Scientist: The binder covers a mostly helical surface of a Bacteroides acyltransferase, rich in leucines and aromatic residues and bordered by loops carrying some charge.

The target sequence is: MRKFLLLYSYLLSWLKGINVIILARCAYPEVYIDCRAYFSINSWKNLSIGRRSYVGAYTTLMVVDDPLGKLGKAALFIGRDTYIGEWNNLRAGGGKISIGNNVLISQHVSIIASGHLIEKDKLIALQPWTIDKNGVSIGDDVWIGANSVILPGVIIGRGAVIGAGSIVTKNVPEYAVVAGNPAHIIKYRI

The starting minibinder, 83 residues long, is: SRLSPEEKDDFYDILDDMPNLSPEEIMRRFFNFFKKFPSAIDVFEKQMGGEFPRMMMLMEQLLKMTGVDEEELRRFFDMYRNR

The predicted pose of the binder on its target:
Amino acid sequence: MRKFLLLYSYLLSWLKGINVIILARCAYPEVYIDCRAYFSINSWKNLSIGRRSYVGAYTTLMVVDDPLGKLGKAALFIGRDTYIGEWNNLRAGGGKISIGNNVLISQHVSIIASGHLIEKDKLIALQPWTIDKNGVSIGDDVWIGANSVILPGVIIGRGAVIGAGSIVTKNVPEYAVVAGNPAHIIKYRI
Amino acid sequence: SRLSPEEKDDFYDILDDMPNLSPEEIMRRFFNFFKKFPSAIDVFEKQMGGEFPRMMMLMEQLLKMTGVDEEELRRFFDMYRNR
Repeated sequence: MRKFLLLYSYLLSWLKGINVIILARCAYPEVYIDCRAYFSINSWKNLSIGRRSYVGAYTTLMVVDDPLGKLGKAALFIGRDTYIGEWNNLRAGGGKISIGNNVLISQHVSIIASGHLIEKDKLIALQPWTIDKNGVSIGDDVWIGANSVILPGVIIGRGAVIGAGSIVTKNVPEYAVVAGNPAHIIKYRI
Repeated sequence: SRLSPEEKDDFYDILDDMPNLSPEEIMRRFFNFFKKFPSAIDVFEKQMGGEFPRMMMLMEQLLKMTGVDEEELRRFFDMYRNR
């Protein structure tokens, strides 16, 4: 009994010291994952990060199913050769975030898969996540500038550019350059 | 090297369950995982560095104290030490 209690105490101390990031690196040995990144994952089977991608310091990757069970499975798919810089917040809560290959996500970007319903006769916190504006899709070769927000339901086409500080509320066509709050098309790449 | 899709799938089951498992249950799950997939040992050893030999030592000591599957434990850790 005494030997078991000592071993159990040591094991518990070791488990408290082990970082989930070390375990994530075992799953993704060909991905750079900064030791200061944060993984909030309820379903690891619905997380995928392609080889040679980069997850920067203080970036949060969240894959959490809808607690009410009304939506499909949450998922976060990140392609190969995709750079996710520092302080980003990729929230696949109750929805799917799909990010293509060769994407550049700068710093302080928020990508949000779902929002709350806002019916006036109920507290917002007690209302379920939205169904009709759910998920985010980002094509290959996209550049998302720092301090941008991508709202639920948005599809960003291949080759698009999101100017820094943009609030993207609508789909962005392929190769479009958008900026502003709300974001609007400035030009197209040529 | 990297984990195969089958290895990764089973590893994800462990990760999903870990918040609700005791330390003994976690070590039993990893023991069963490395027994089923000995090739995964190389990946974990490389990625975990010095934390991996510590995990394996704790696993052997803890699971031996349970008295469960003593022959399987002996065979596994003999294989692990001889690779």

Colleague: Every structure and outcome here is a computed view of the interface, with no laboratory measurement behind it. Each step is compared with the working design, the best so far.

Scientist: The binder's L3, in a loop, only grazes target C26 and A27. What's the verdict on L3F?

Colleague: Unfavourable, with weaker predicted binding, so L3 stays. Phenylalanine rests against both residues, and the contacts don't explain the loss.

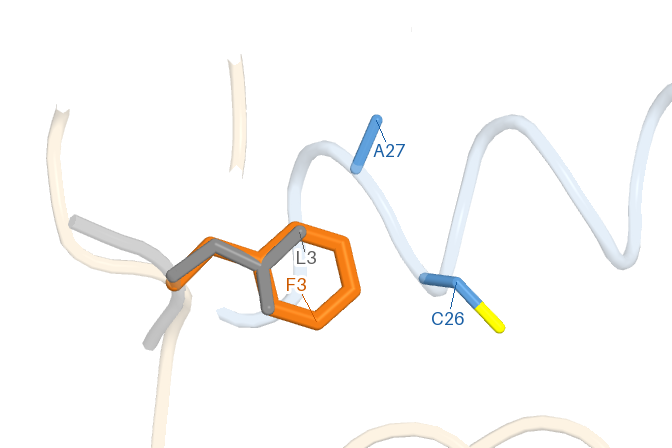
Binder L3F beside target C26 and A27, with the old side chain gray, the new one orange and target residues blue. These views use one predicted model apiece and draw its polar contacts as dashes; the description keeps to bonds found in a majority of the models.

Scientist: Q47, in binder helix 3, lies against target R25, C26 and P29. Before I put Q47L on the order sheet, does it hurt binding?

Colleague: Yes, predicted binding suffers badly, so we keep Q47. No reliable bound arrangement emerges. Glutamine's polar amide may suit this spot beside an arginine better than a branched hydrocarbon does.

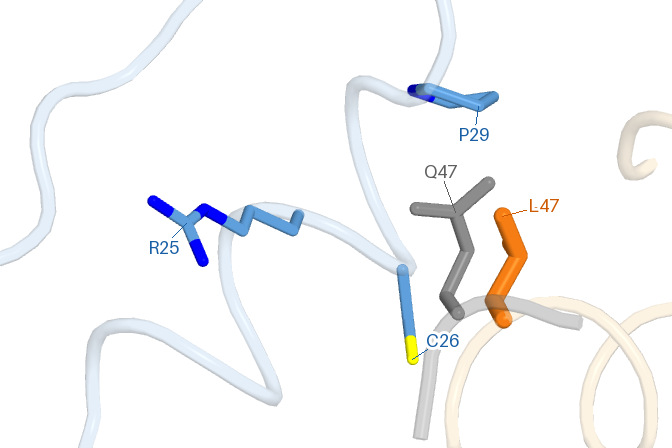
Binder Q47L with target R25, C26 and P29.

Scientist: In binder helix 1, D16 touches target S43 and W44, hydrogen-bonding to the W44 backbone. In helix 4, M65 touches target F4 and L7. Explain what D16K with M65I does.

Colleague: The pair greatly impairs predicted binding and is dropped. The binder can't be placed with confidence. Lysine cannot accept a hydrogen bond as aspartate does, which may matter, but neither replacement is tested alone.

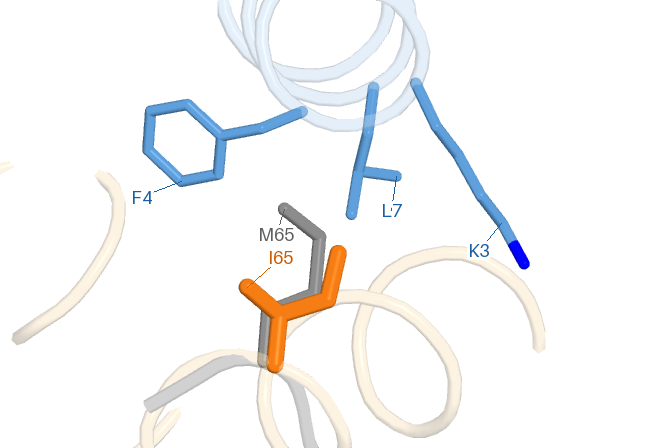
Binder M65I with target K3, F4 and L7.

Scientist: Would M65E, changing just that methionine against target F4 and L7, help or hurt?

Colleague: Neither, really, in the prediction, so M65 remains. Glutamate keeps target F4 and loses L7, while binder P23 gains target L12. Methionine seems dispensable here.

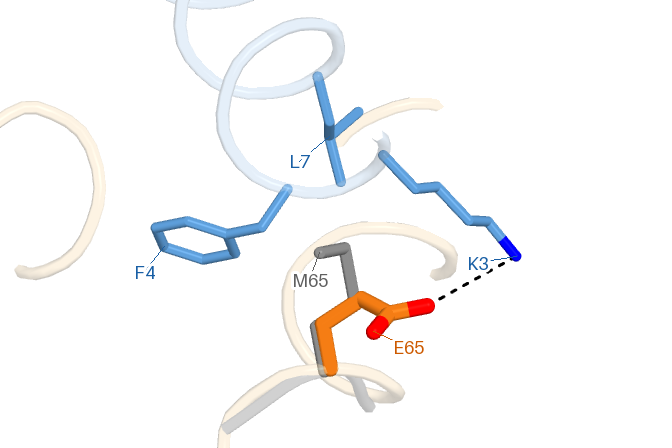
Binder M65E with target K3, F4 and L7.

Scientist: F11, in binder helix 1, sits on target L23, C26 and A27. Does F11Y strengthen the binder's hold?

Colleague: Yes, it strengthens predicted binding and joins the working design. The ring still covers target C26 and A27, and the added hydroxyl hydrogen-bonds to the L23 backbone in place of packing there. That exchange may help, at least in this version of the binder.

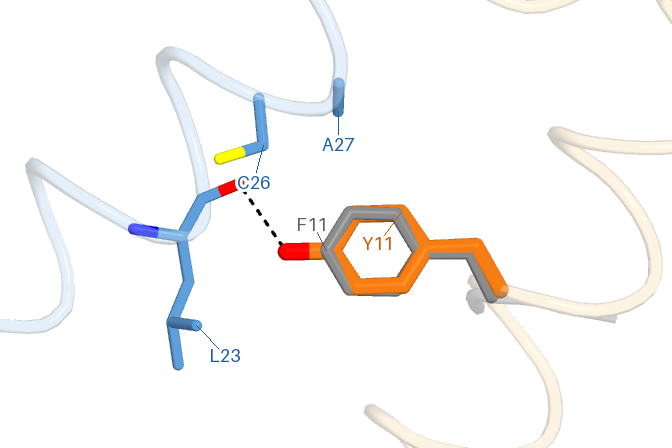
Binder F11Y with target L23, C26 and A27.

Scientist: In binder helix 4, L58 meets target L11 and W14, and L62 meets target L7. What's the verdict on L58Q with L62F?

Colleague: Very favourable: predicted binding improves greatly, and both carry forward. Q58 lies against target S13 and W14, while F62 spans target L7, Y10 and L11. Binder I26 and F30 gain contact with target W14 as binder E51 and R54 lose it. Plausibly glutamine suits the serine's neighbourhood and the ring covers more hydrophobic surface, but the credit can't be divided.

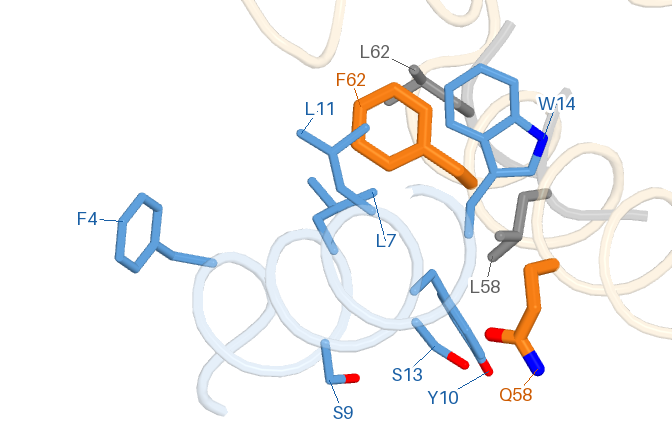
Binder L58Q and L62F with target residues including L7, Y10, L11, S13 and W14.

Scientist: Y12, in binder helix 1, touches target A27, W44 and K45 and hydrogen-bonds to Y28. Before I order Y12L, does it hurt binding?

Colleague: No, it's predicted to help, and we adopt it. Leucine keeps target W44 and K45 without the hydrogen bond, and binder K8 now settles against target A27 and Y28. The smaller side chain may make room for that.

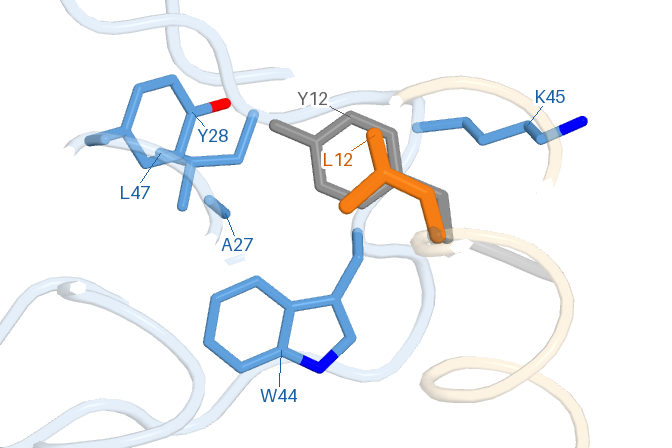
Binder Y12L with target A27, Y28, W44 and K45.

Scientist: F30, in binder helix 2, leans on target W14. Explain what F30W does.

Colleague: It impairs modelled binding, so F30 stays. Tryptophan keeps target W14 and reaches L23, but binder M18 loses target L23 and binder K8 stops packing against A27. The larger ring may displace useful neighbours.

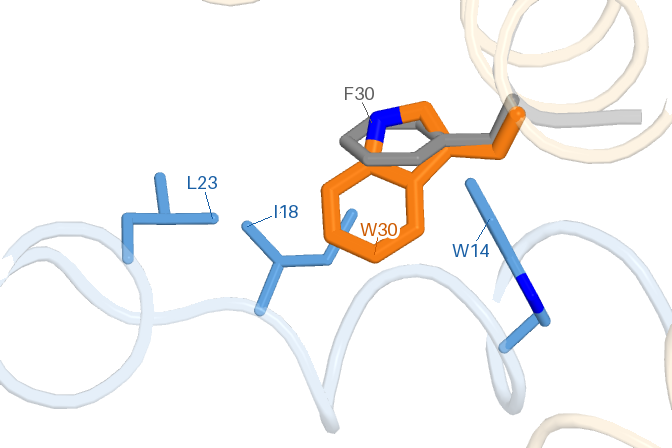
Binder F30W with target W14, I18 and L23.

Scientist: Binder M65 now lies across target K3, L6, L7 and Y10. Would M65K help or hurt?

Colleague: Neither, by prediction, and the working design is unchanged. Lysine touches only target L7. With either charge tolerated, this position probably contributes little.

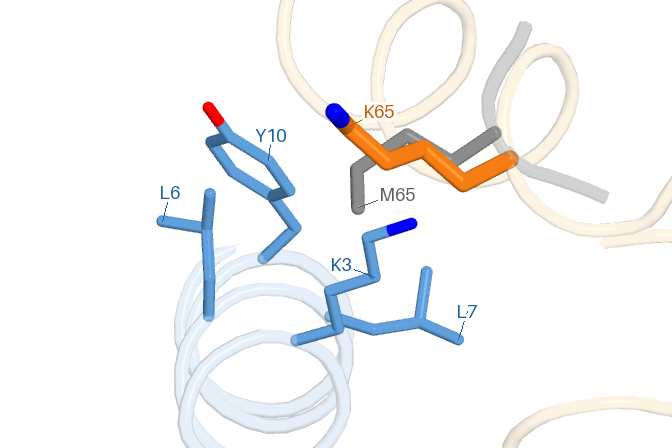
Binder M65K with target K3, L6, L7 and Y10.

Scientist: M27, in binder helix 2, nestles against target L11 and W14. Does M27Y strengthen the hold?

Colleague: No, predicted binding gets weaker, so we keep M27. Tyrosine touches target W14 and L15 but leaves L11. Binder P23 also loses target L11, and binder I26 loses W14. A rigid ring may fit this space less well than a flexible chain.

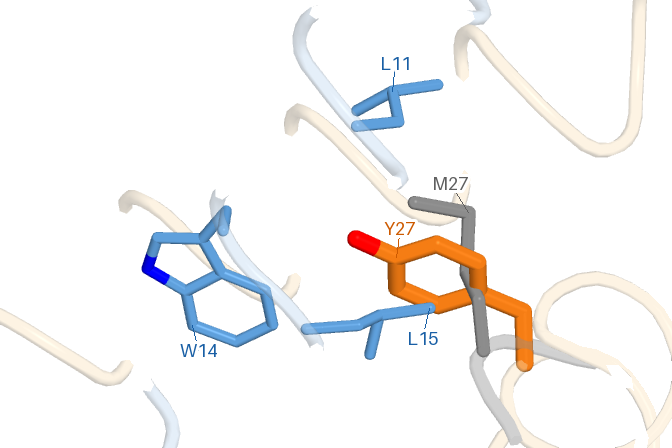
Binder M27Y with target L11, W14 and L15.

Scientist: Binder Y11 hydrogen-bonds to the target's L23 backbone and covers C26 and A27. What's the verdict on the reversal, Y11F?

Colleague: Neutral. Predicted binding is about the same, and Y11 stays. Phenylalanine packs against all three without the hydrogen bond. The hydroxyl's earlier benefit apparently depends on the surrounding interface, which has since changed.

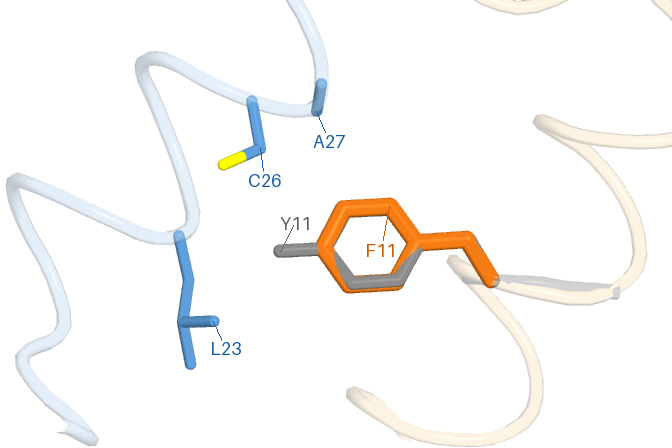
Binder Y11F with target L23, C26 and A27.

Scientist: Back to binder M27, against target L11 and W14. Before I order M27L, does it hurt?

Colleague: Yes, computed binding suffers, so it's set aside. Leucine keeps only target L11, and binder I26 and F30 lose target W14 too. Both replacements at this position disturb nearby packing, suggesting that methionine's long, unbranched shape matters beyond its hydrophobicity.

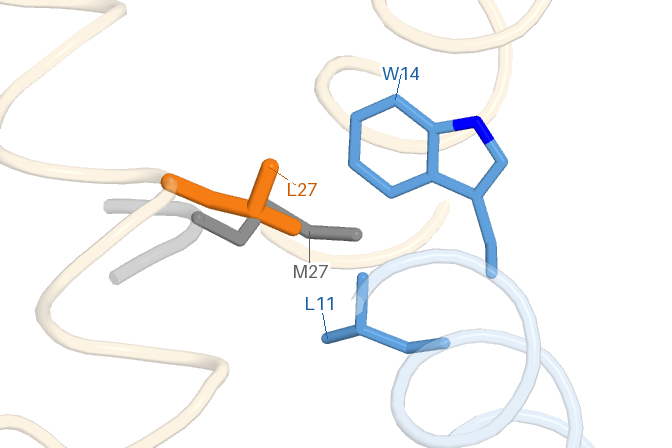
Binder M27L with target L11 and W14.

Scientist: The binder's loop residue L3 now just brushes target C26. Would L3I help or hurt?

Colleague: Hurt, according to the prediction, so leucine remains. Isoleucine reaches target P29, but binder R2 loses that contact, and binder K8 loses its packing and backbone hydrogen bond with target A27. Those losses may outweigh the gain. As with phenylalanine, more contact here brings no benefit.

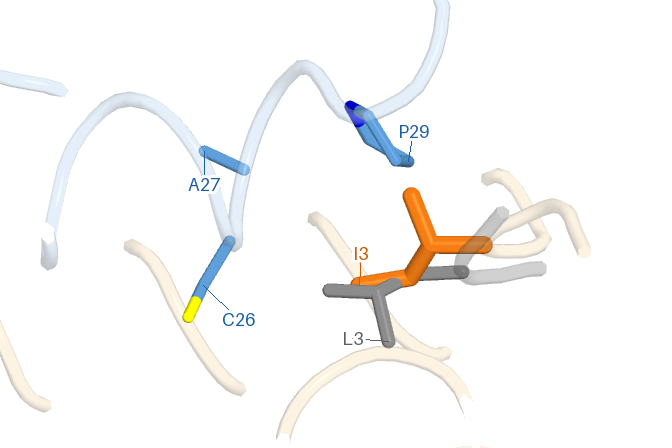
Binder L3I with target C26, A27 and P29.

Scientist: P23, in binder helix 2, touches target L11 and L15, and binder F62 touches target L7 and L11. Does P23F with F62V strengthen the hold?

Colleague: No, predicted binding gets much weaker, and neither is kept. The binder shifts, neither new residue holds a consistent contact, and binder M27 and F30 come away from target W14. Added bulk at one position or lost reach at the other could be responsible; the pair can't tell us which.

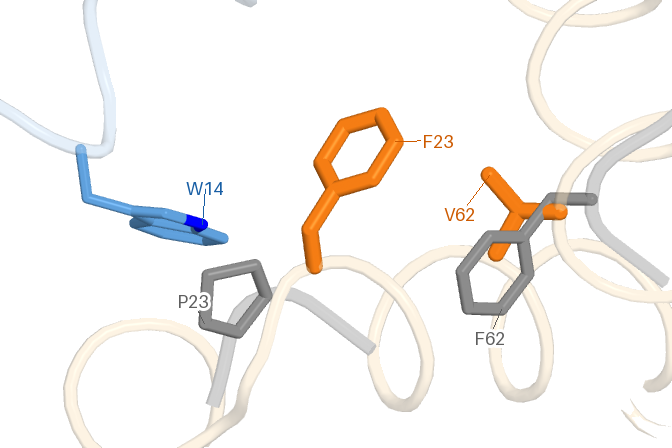
Binder P23F and F62V with target W14, the old binder superimposed on the new pose.

Scientist: The binder's loop residue R2 rests on target P29 and E30, forming a salt bridge with E30. What's the verdict on R2K?

Colleague: Neutral, with predicted binding essentially unchanged, so R2 stays. Lysine keeps target P29 and the salt bridge, though binder Q58 loses hydrogen bonds to target S13 and W14. Either positive side chain seems adequate.

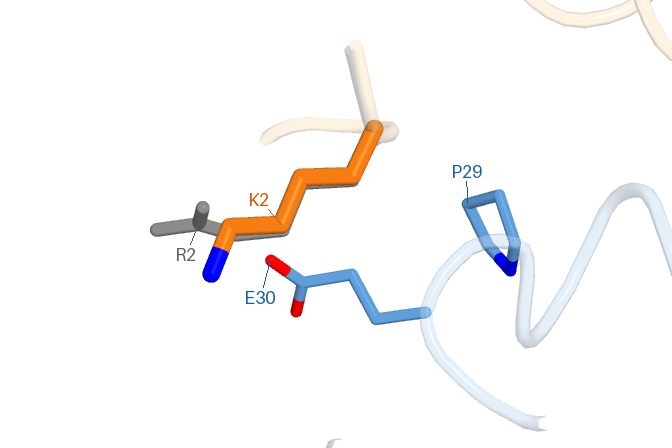
Binder R2K with target P29 and E30.

Scientist: Which design comes out best?

Colleague: The one carrying F11Y, Y12L, L58Q and L62F. It has a confidently modelled interface and is predicted to bind far better than the start.

Its sequence is: SRLSPEEKDDYLDILDDMPNLSPEEIMRRFFNFFKKFPSAIDVFEKQMGGEFPRMMMQMEQFLKMTGVDEEELRRFFDMYRNR

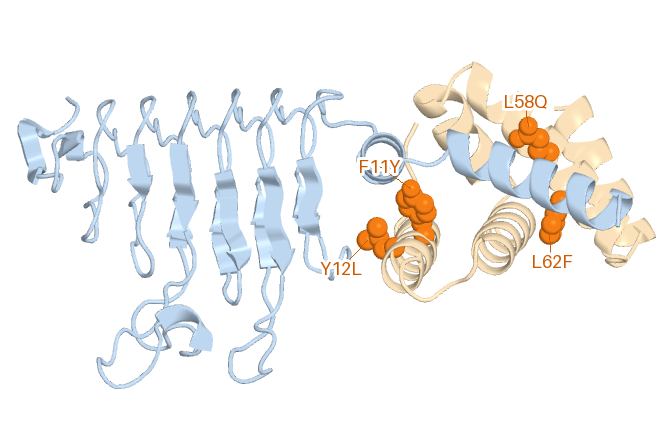
The whole final complex, with the target pale blue, the binder pale orange and side chains that differ from the start as orange spheres.

Scientist: So what does this target want from a binder?

Colleague: The predictions favor closely fitted hydrophobic cover over target L7, L11 and W14. That means flexible methionine at binder position 27, phenylalanine at 30, and polar Q58 paired with aromatic F62, with P23 retained.

Around target C26 and A27, they favor phenylalanine or tyrosine at binder position 11 and glutamine at 47. Against target W44 and K45, they prefer leucine to tyrosine at binder position 12. Binder D16 is probably worth keeping for its backbone hydrogen bond, while the salt bridges from binder D9 and D13 to target K45 are untested. Binder position 2 accepts arginine or lysine, and 65 tolerates either charge.

The predictions argue against phenylalanine or isoleucine at binder position 3, tyrosine or leucine at 27, tryptophan at 30 and leucine at 47, as well as the pairs D16K with M65I and P23F with F62V. They favor side chains that leave their neighbours well seated over ones that simply touch more of the target.